Substitutions in a minibinder against a winged helix DNA-binding protein

The target is a winged helix DNA-binding protein from Solirubrobacter, possibly a single domain of it.

Target sequence: MAIEAILRAGRAAIDELHRRLAERGHPDVRPAHGYAFQAIGADGTTASALGERLNVTKQAAGQMVDELTRLGYVTREPDPADGRRRLVQLTPRGVDCLRASADVFEEIVAEWRARGDDVDAAVAALTGLTDLYGGALRPIW

Starting minibinder sequence: SLTRDERALLRRIFKVARASKSPEDFQARIAREFGVPVEQVRDGEFMKAFVFKAEAGGKTYTVTAEHFSIFGESTYVIELEP

All structures and binding outcomes here are computed predictions, not measurements.

Step 1 makes the binder mutant Arg42Ile/Phe68Met, and predicted binding is greatly diminished. In the starting design, Arg42 on the first strand forms salt bridges with target Asp103 and Glu106, while Phe68 on the third strand rests against target Leu98, Arg99 and Ala102. Isoleucine has no charge to offer, and methionine replaces a flat ring with a flexible chain. The variant finds no reliable binding position, and either substitution could be responsible. The starting design stays.

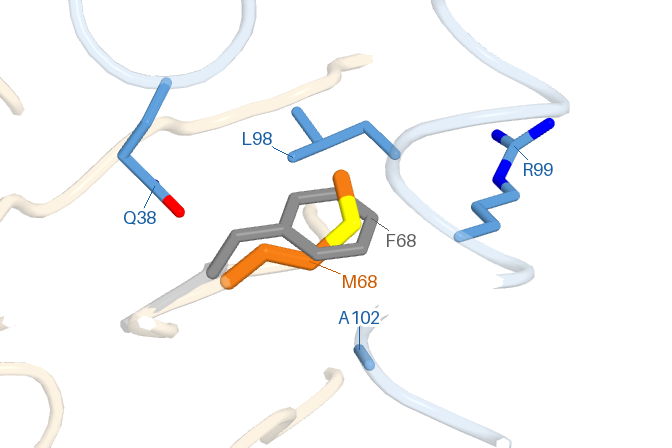
Phe68Met beside target Gln38, Leu98, Arg99 and Ala102, with the old side chain gray, the new one orange and target residues blue. Each close-up shows one of several predicted models, with close polar atoms joined by dashes; only those that persist from model to model count as bonds in the text.

Step 2 tries Ile70Glu/Phe71Thr on the target, a probable severe impairment. Binder Ile70, on the third strand, lies against target Gln38, Leu98, Ser101, Ala102 and Phe105, and its backbone hydrogen-bonds to Gln38. In the adjoining loop, Phe71 touches target Leu17, Gly34, Tyr35 and Phe105. Burying a charge on this largely nonpolar surface is plausibly costly, but with no dependable model of the complex that remains an inference. The pair is dropped.

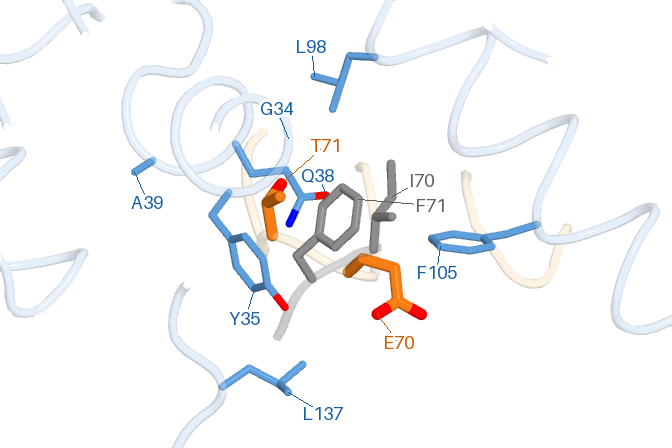
Ile70Glu/Phe71Thr, laid onto the earlier design's pose, near target Tyr35, Gln38, Leu98 and Phe105.

In step 3, the read on Phe68Glu/Phe71Leu is probably a large loss in affinity. Again the binder cannot be placed with confidence. Leucine keeps position 71 hydrophobic, whereas glutamate puts a charge where the binder's ring covered target Leu98 and Ala102. Glutamate might pair with target Arg99, but no benefit shows, and the starting design is retained.

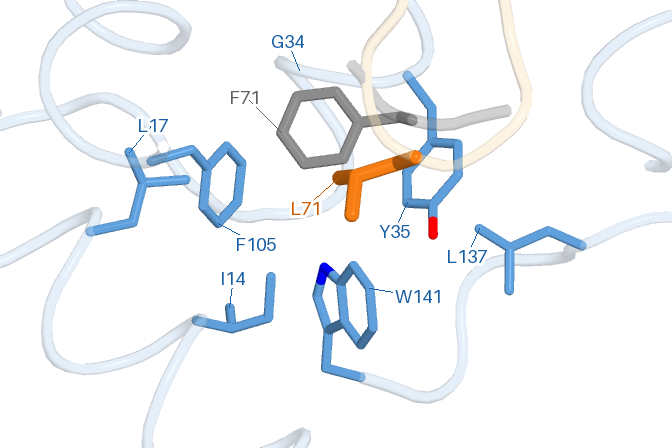
Phe71Leu among target Leu17, Gly34, Tyr35 and Phe105.

Step 4 compares the best design so far with the Phe68Trp variant, and the better predicted binder is the existing design, by far. This substitution alone leaves the complex without a trustworthy arrangement. Tryptophan is aromatic too, so the site beside target Leu98 and Arg99 appears to need phenylalanine's particular size and shape.

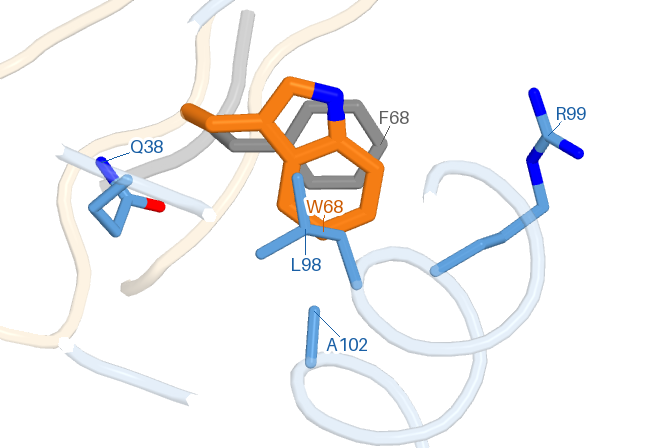
Phe68Trp beside target Gln38, Leu98, Arg99 and Ala102.

Step 5 makes the mutant Met47Leu/Ile70Leu, and predicted binding is enhanced. On the binder's second strand, Met47 only grazes target Ala102 and Glu106, whereas Leu47 settles against Ala102. Leu70 keeps all of isoleucine's contacts. Elsewhere, binder Glu66 stops packing against target Arg99, and binder Phe68 leaves target Ala102. Leucine's shape may fit this nonpolar surface better at either position, but the credit cannot be divided. Both substitutions are carried forward.

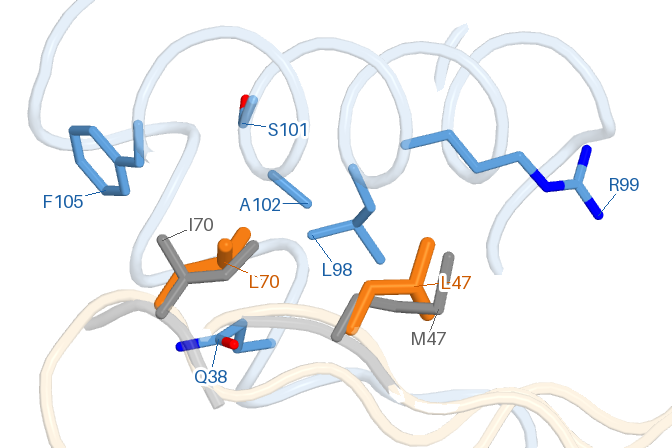
Met47Leu/Ile70Leu with target Gln38, Leu98, Arg99, Ser101, Ala102 and Phe105.

Step 6 tries Glu73Gly on the target, a probable improvement. Glu73, on the binder's fourth strand, has a salt bridge to target Arg53 and meets target Gln38 through packing and a backbone hydrogen bond. Glycine gives up nearly all of this. Binder Leu70 also stops packing on Gln38, but the backbone of binder Phe68 now hydrogen-bonds to it, and binder Glu66 returns to packing on target Arg99. Glycine may ease the turn between the strands or leave Gln38 more room, and the salt bridge seems dispensable. Gly73 is kept.

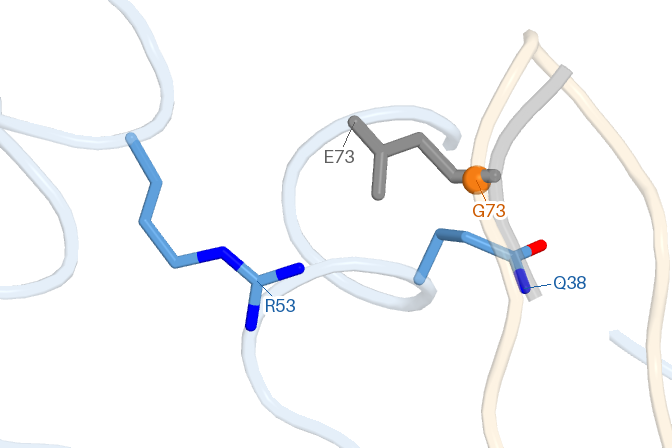
Glu73Gly near target Gln38 and Arg53.

In step 7, the read on Arg42Leu/Phe46Ile is probably a large loss in affinity. Binder Leu42 makes no lasting contact, so the salt bridges to target Asp103 and Glu106 vanish. In the nearby binder loop, Phe46 covers target Ala102, Phe105, Glu106 and Val109, but Ile46 packs only on Ala102 and Phe105. New backbone hydrogen bonds to Glu106 from binder residues 45 and 46 apparently cannot compensate, and the pair is discarded.

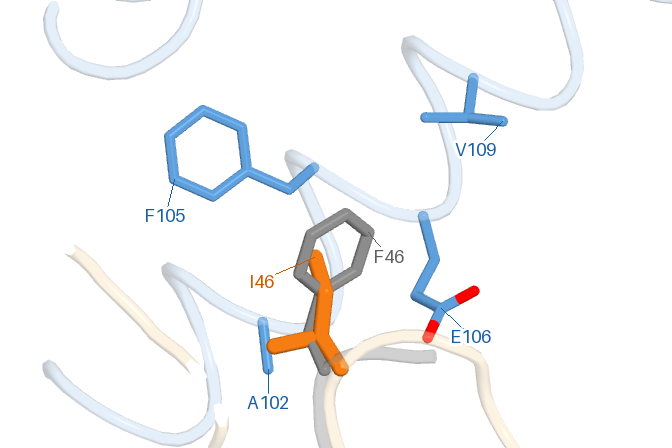
Phe46Ile against target Ala102, Phe105, Glu106 and Val109.

Step 8 compares the best design so far with Gly44Arg/Leu70Ile, and the existing design is predicted to bind far better. Binder Arg44 lies against target Glu106, which glycine hardly reaches, but forms no salt bridge. Ile70 keeps leucine's contacts and adds target Ser101. The contacts do not explain the decline. The binder loop may need glycine's backbone freedom at 44, though the return to isoleucine could also contribute.

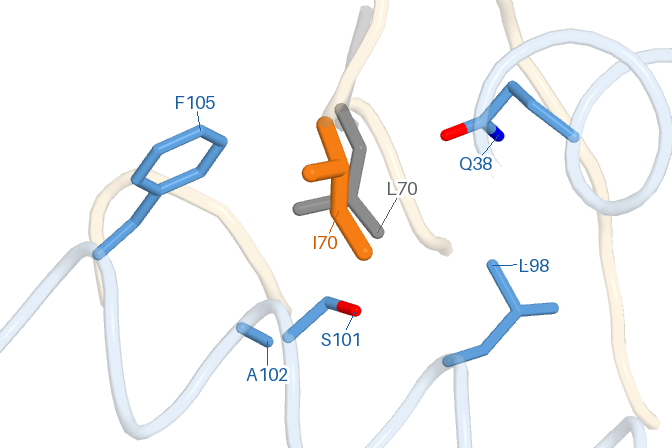
Leu70Ile with target Gln38, Leu98, Ser101, Ala102 and Phe105.

Step 9 makes the mutant Phe46Leu/Gly73Ala, and predicted binding is sharply diminished. Binder Leu46 still covers target Ala102, Phe105 and Glu106 but falls short of Val109. The backbones of binder Leu46 and Ala73 gain hydrogen bonds to target Glu106 and Gln38, respectively. A shorter reach at 46 or a less accommodating turn at 73 may outweigh those bonds. Neither substitution is kept.

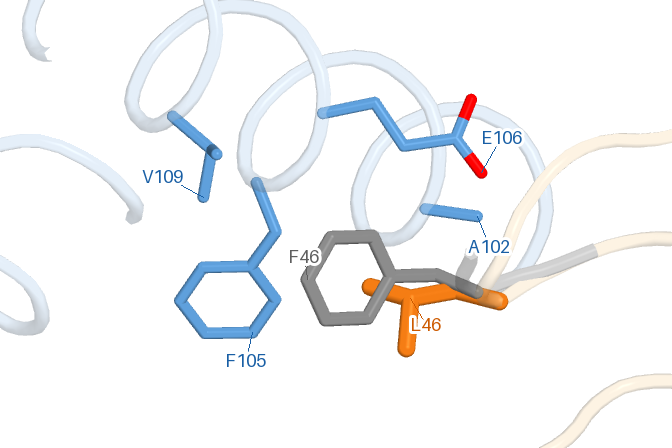
Phe46Leu against target Ala102, Phe105, Glu106 and Val109.

Step 10 tries Leu47Phe/Ser69Gln on the target, a probable severe impairment. Binder Phe47 reaches target Arg99 as well as Ala102, while Gln69 on the third strand, like serine, only skims target Gln38. Binder Glu66 loses its packing on Arg99, and binder Phe68 its backbone bond to Gln38. The larger ring may crowd its neighbors, although its effect is not isolated. The pair is set aside.

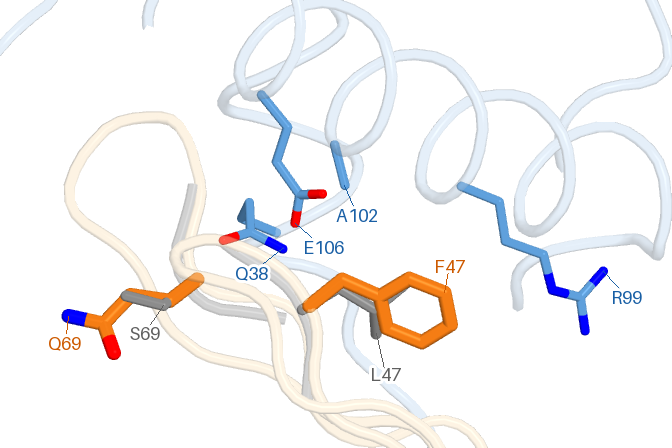
Leu47Phe/Ser69Gln near target Gln38, Arg99, Ala102 and Glu106.

In step 11, the read on Phe46Ile/Leu47Ile is probably a large loss in affinity. Both binder isoleucines make backbone hydrogen bonds to target Glu106, and binder Glu45 gains a salt bridge to target Arg113. Yet position 46 again misses target Val109, and binder Leu70 slips off target Leu98. This suggests that nonpolar coverage matters more here than added polar contacts. The variant is not adopted.

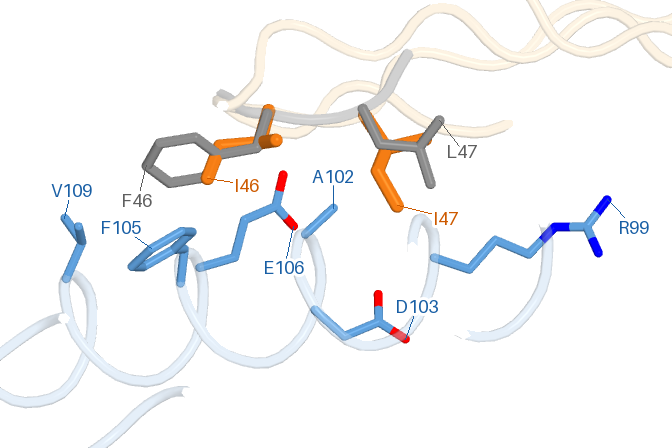
Phe46Ile/Leu47Ile beside target Arg99, Ala102, Phe105, Glu106 and Val109.

Step 12 compares the best design so far with Leu70Trp, and neither is predicted to be the better binder. Tryptophan keeps leucine's contacts and adds packing on target Gln38 and Ser101. Binder Phe71 shifts from target Leu17 and Gly34 toward Ile14 and Leu137, and a backbone bond to Gln38 passes from binder Phe68 to Ser74. The site seems to accept extra bulk by rearranging, without net benefit. Leu70 stays.

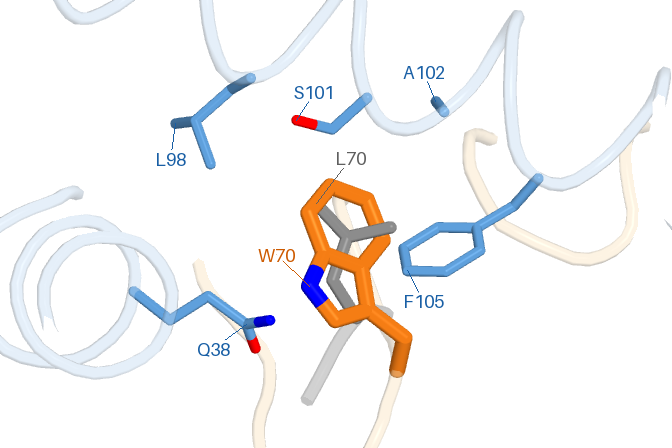
Leu70Trp with target Gln38, Leu98, Ser101, Ala102 and Phe105.

Step 13 makes the mutant Ile78Ala, and predicted binding is preserved. Either side chain on the binder's fourth strand makes only marginal contact with target Ala42, so trimming it presumably costs little. Binder Phe68 loses its backbone bond to target Gln38 with no evident penalty. Ile78 is retained.

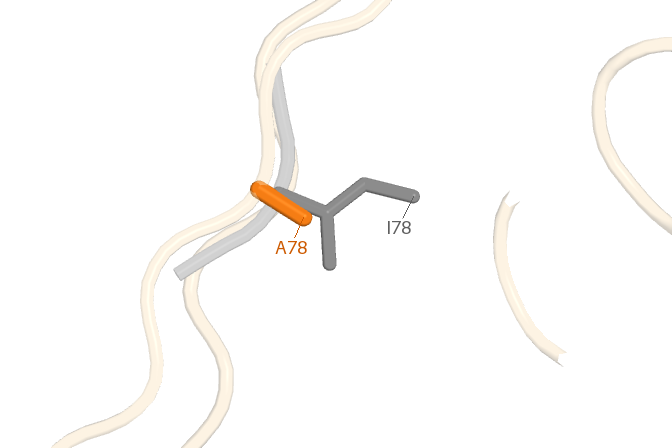
Ile78Ala, with no target residue close enough to be drawn.

Step 14 tries Leu70Ala/Phe71Met on the target, a probable impairment. Binder Ala70 touches only target Phe105, giving up Leu98, Ala102 and the backbone bond to Gln38. Binder Met71 keeps target Tyr35 and Phe105 but trades Leu17 and Gly34 for Ile14. An underfilled site at 70 is a plausible cause, though not an isolated one. The pair is dropped.

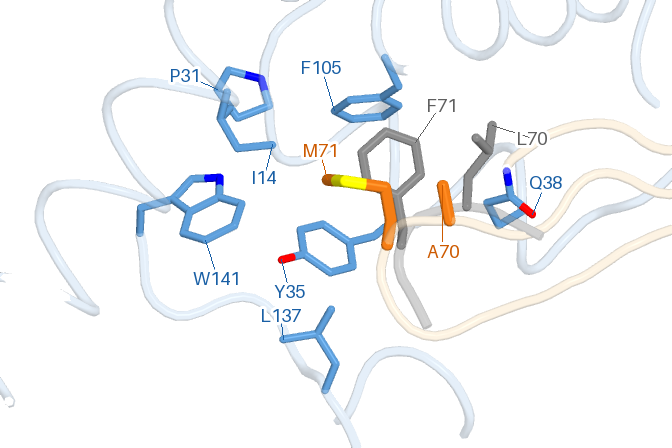
Leu70Ala/Phe71Met near target Ile14, Tyr35, Gln38 and Phe105.

In step 15, the read on Phe68Leu/Phe71Asp is probably a large loss in affinity. Binder Leu68 keeps only target Leu98, losing Arg99 and the backbone bond to Gln38, and binder Leu70 comes away from Leu98. Binder Asp71 hydrogen-bonds to target Tyr35 and Gln38 but leaves Leu17, Gly34 and Phe105. Lost packing and a charge near nonpolar residues could both hurt, so the best design so far stands.

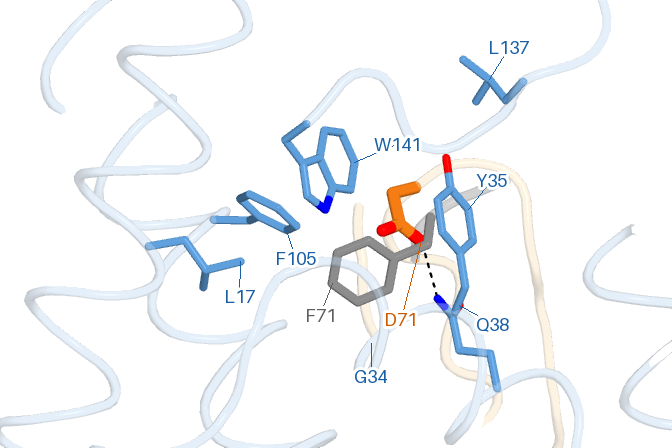
Phe71Asp among target Leu17, Gly34, Tyr35, Gln38 and Phe105.

Step 16 compares the best design so far with Glu45Lys/Leu70Phe, and the existing design is expected to bind far better. In the binder loop, Glu45 just brushes target Glu106 and Val109, whereas Lys45 brings a positive charge close to target Arg113. Binder Phe46 also loses Val109. Binder Phe70 makes the same contacts as the tolerated Trp70, so repulsion at 45 is the likelier cause, although the pair cannot prove it.

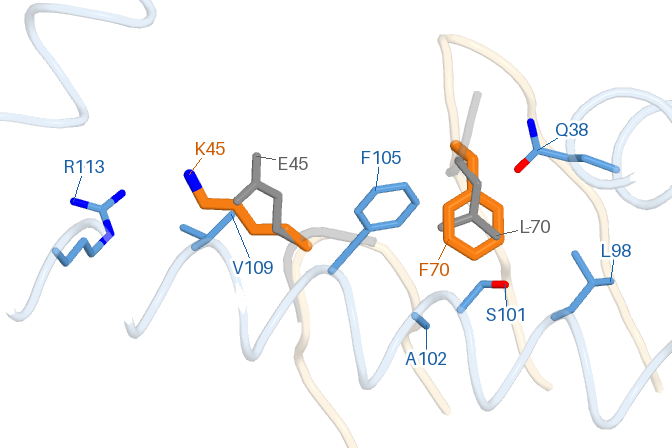
Glu45Lys/Leu70Phe with target Gln38, Leu98, Phe105, Val109 and Arg113.

Step 17 makes the mutant Leu70Tyr/Phe71Trp, and predicted binding is diminished. Binder Tyr70 adds packing on target Ser101 and hydrogen-bonds to the backbone of target Leu98, but loses its own backbone bond to Gln38. Binder Trp71 keeps phenylalanine's contacts and adds target Ile14 and Gln38. The wider contact does not explain the decline, though two adjacent large rings may fit with strain. Neither is carried forward.

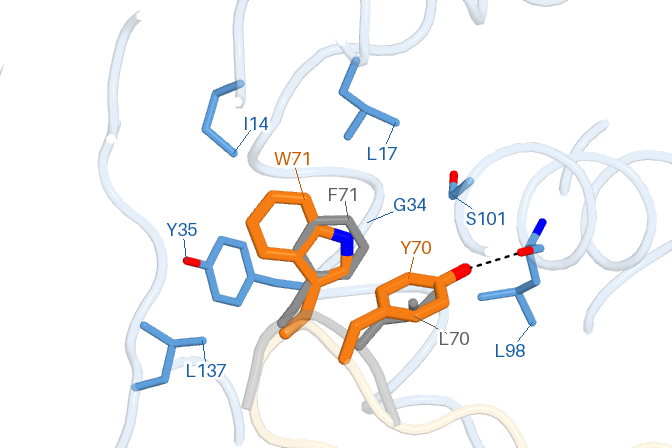
Leu70Tyr/Phe71Trp among target Ile14, Leu17, Tyr35, Leu98 and Ser101.

Step 18 tries Phe71Tyr on the target, a probable wash. The binder's ring still rests on target Gly34, Tyr35 and Phe105 but no longer on Leu17, and the hydroxyl finds no hydrogen-bonding partner on the target. The Leu17 contact therefore seems to contribute little. Phe71 stays.

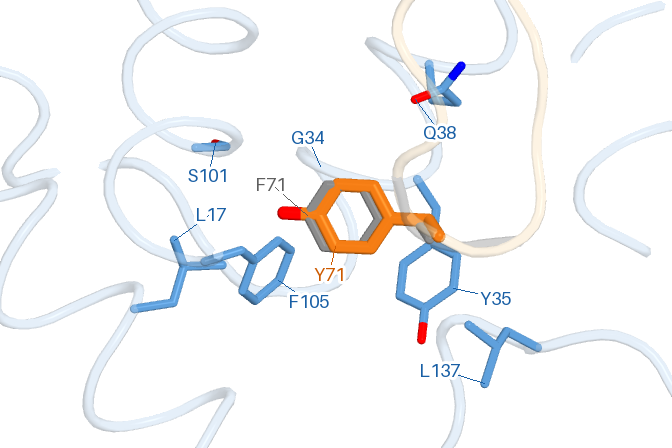
Phe71Tyr near target Leu17, Gly34, Tyr35 and Phe105.

In step 19, the read on Phe14Met/Phe71Pro is probably a gain in affinity. Met14, on the binder's first helix, lies against target Ala42 and Asp43 just as phenylalanine does. Binder Pro71 keeps only target Phe105 from the ring's packing but gains a backbone hydrogen bond to Gln38. Binder Leu70 now packs on Gln38 and leaves target Leu98, while binder Thr75 bonds to the Gln38 backbone. Binder Phe68 loses its bond to Gln38, and binder Val77 its contact with Ala42. Proline may hold the turn in a favorable shape, but methionine could share the credit. Both are kept.

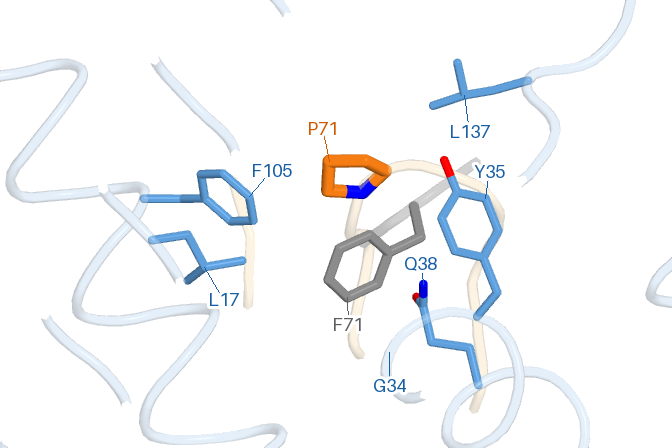
Phe71Pro near target Leu17, Gly34, Tyr35, Gln38 and Phe105.

The best design overall carries Phe14Met/Met47Leu/Ile70Leu/Phe71Pro/Glu73Gly. It is predicted to bind far better than the starting design, and its interface is modelled with confidence.

Final minibinder sequence: SLTRDERALLRRIMKVARASKSPEDFQARIAREFGVPVEQVRDGEFLKAFVFKAEAGGKTYTVTAEHFSLPGGSTYVIELEP

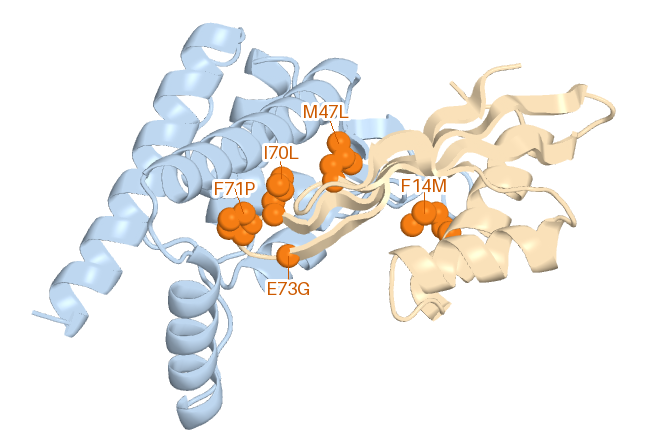
The whole final complex, with the target pale blue, the binder pale orange and side chains that differ from the start as orange spheres.

The predictions favor a binder that covers the target helix from Val95 to Val109 with well-fitted hydrophobic side chains. That means phenylalanine at binder 68 against target Leu98 and Arg99, phenylalanine at 46 reaching target Val109, and leucines at 47 and 70 around target Ala102, with tryptophan tolerated at 70. Complementary charges border this patch: binder Arg42 meets target Asp103 and Glu106, and binder Glu66 and Glu79 meet target Arg99.

Around target Gln38, the predictions favor a compact turn, with glycine at binder 73, proline at 71 (tested only with Met14) and hydrogen bonds from binder 70, 71 and 75. Nearby, binder Met14 packs on target Ala42 and Asp43, binder Arg18 pairs with Asp43, and binder Tyr76 joins Ala42 backbone to backbone.

The predictions most directly disfavor enlarging binder Phe68. Paired substitutions also argue against other replacements there, shrinking Phe46, removing Arg42 or Gly44, putting alanine at 70, placing acids at 68, 70 or 71, and bringing a positive charge near target Arg113. Throughout, they favor close fit over extra bulk or additional hydrogen bonds alone.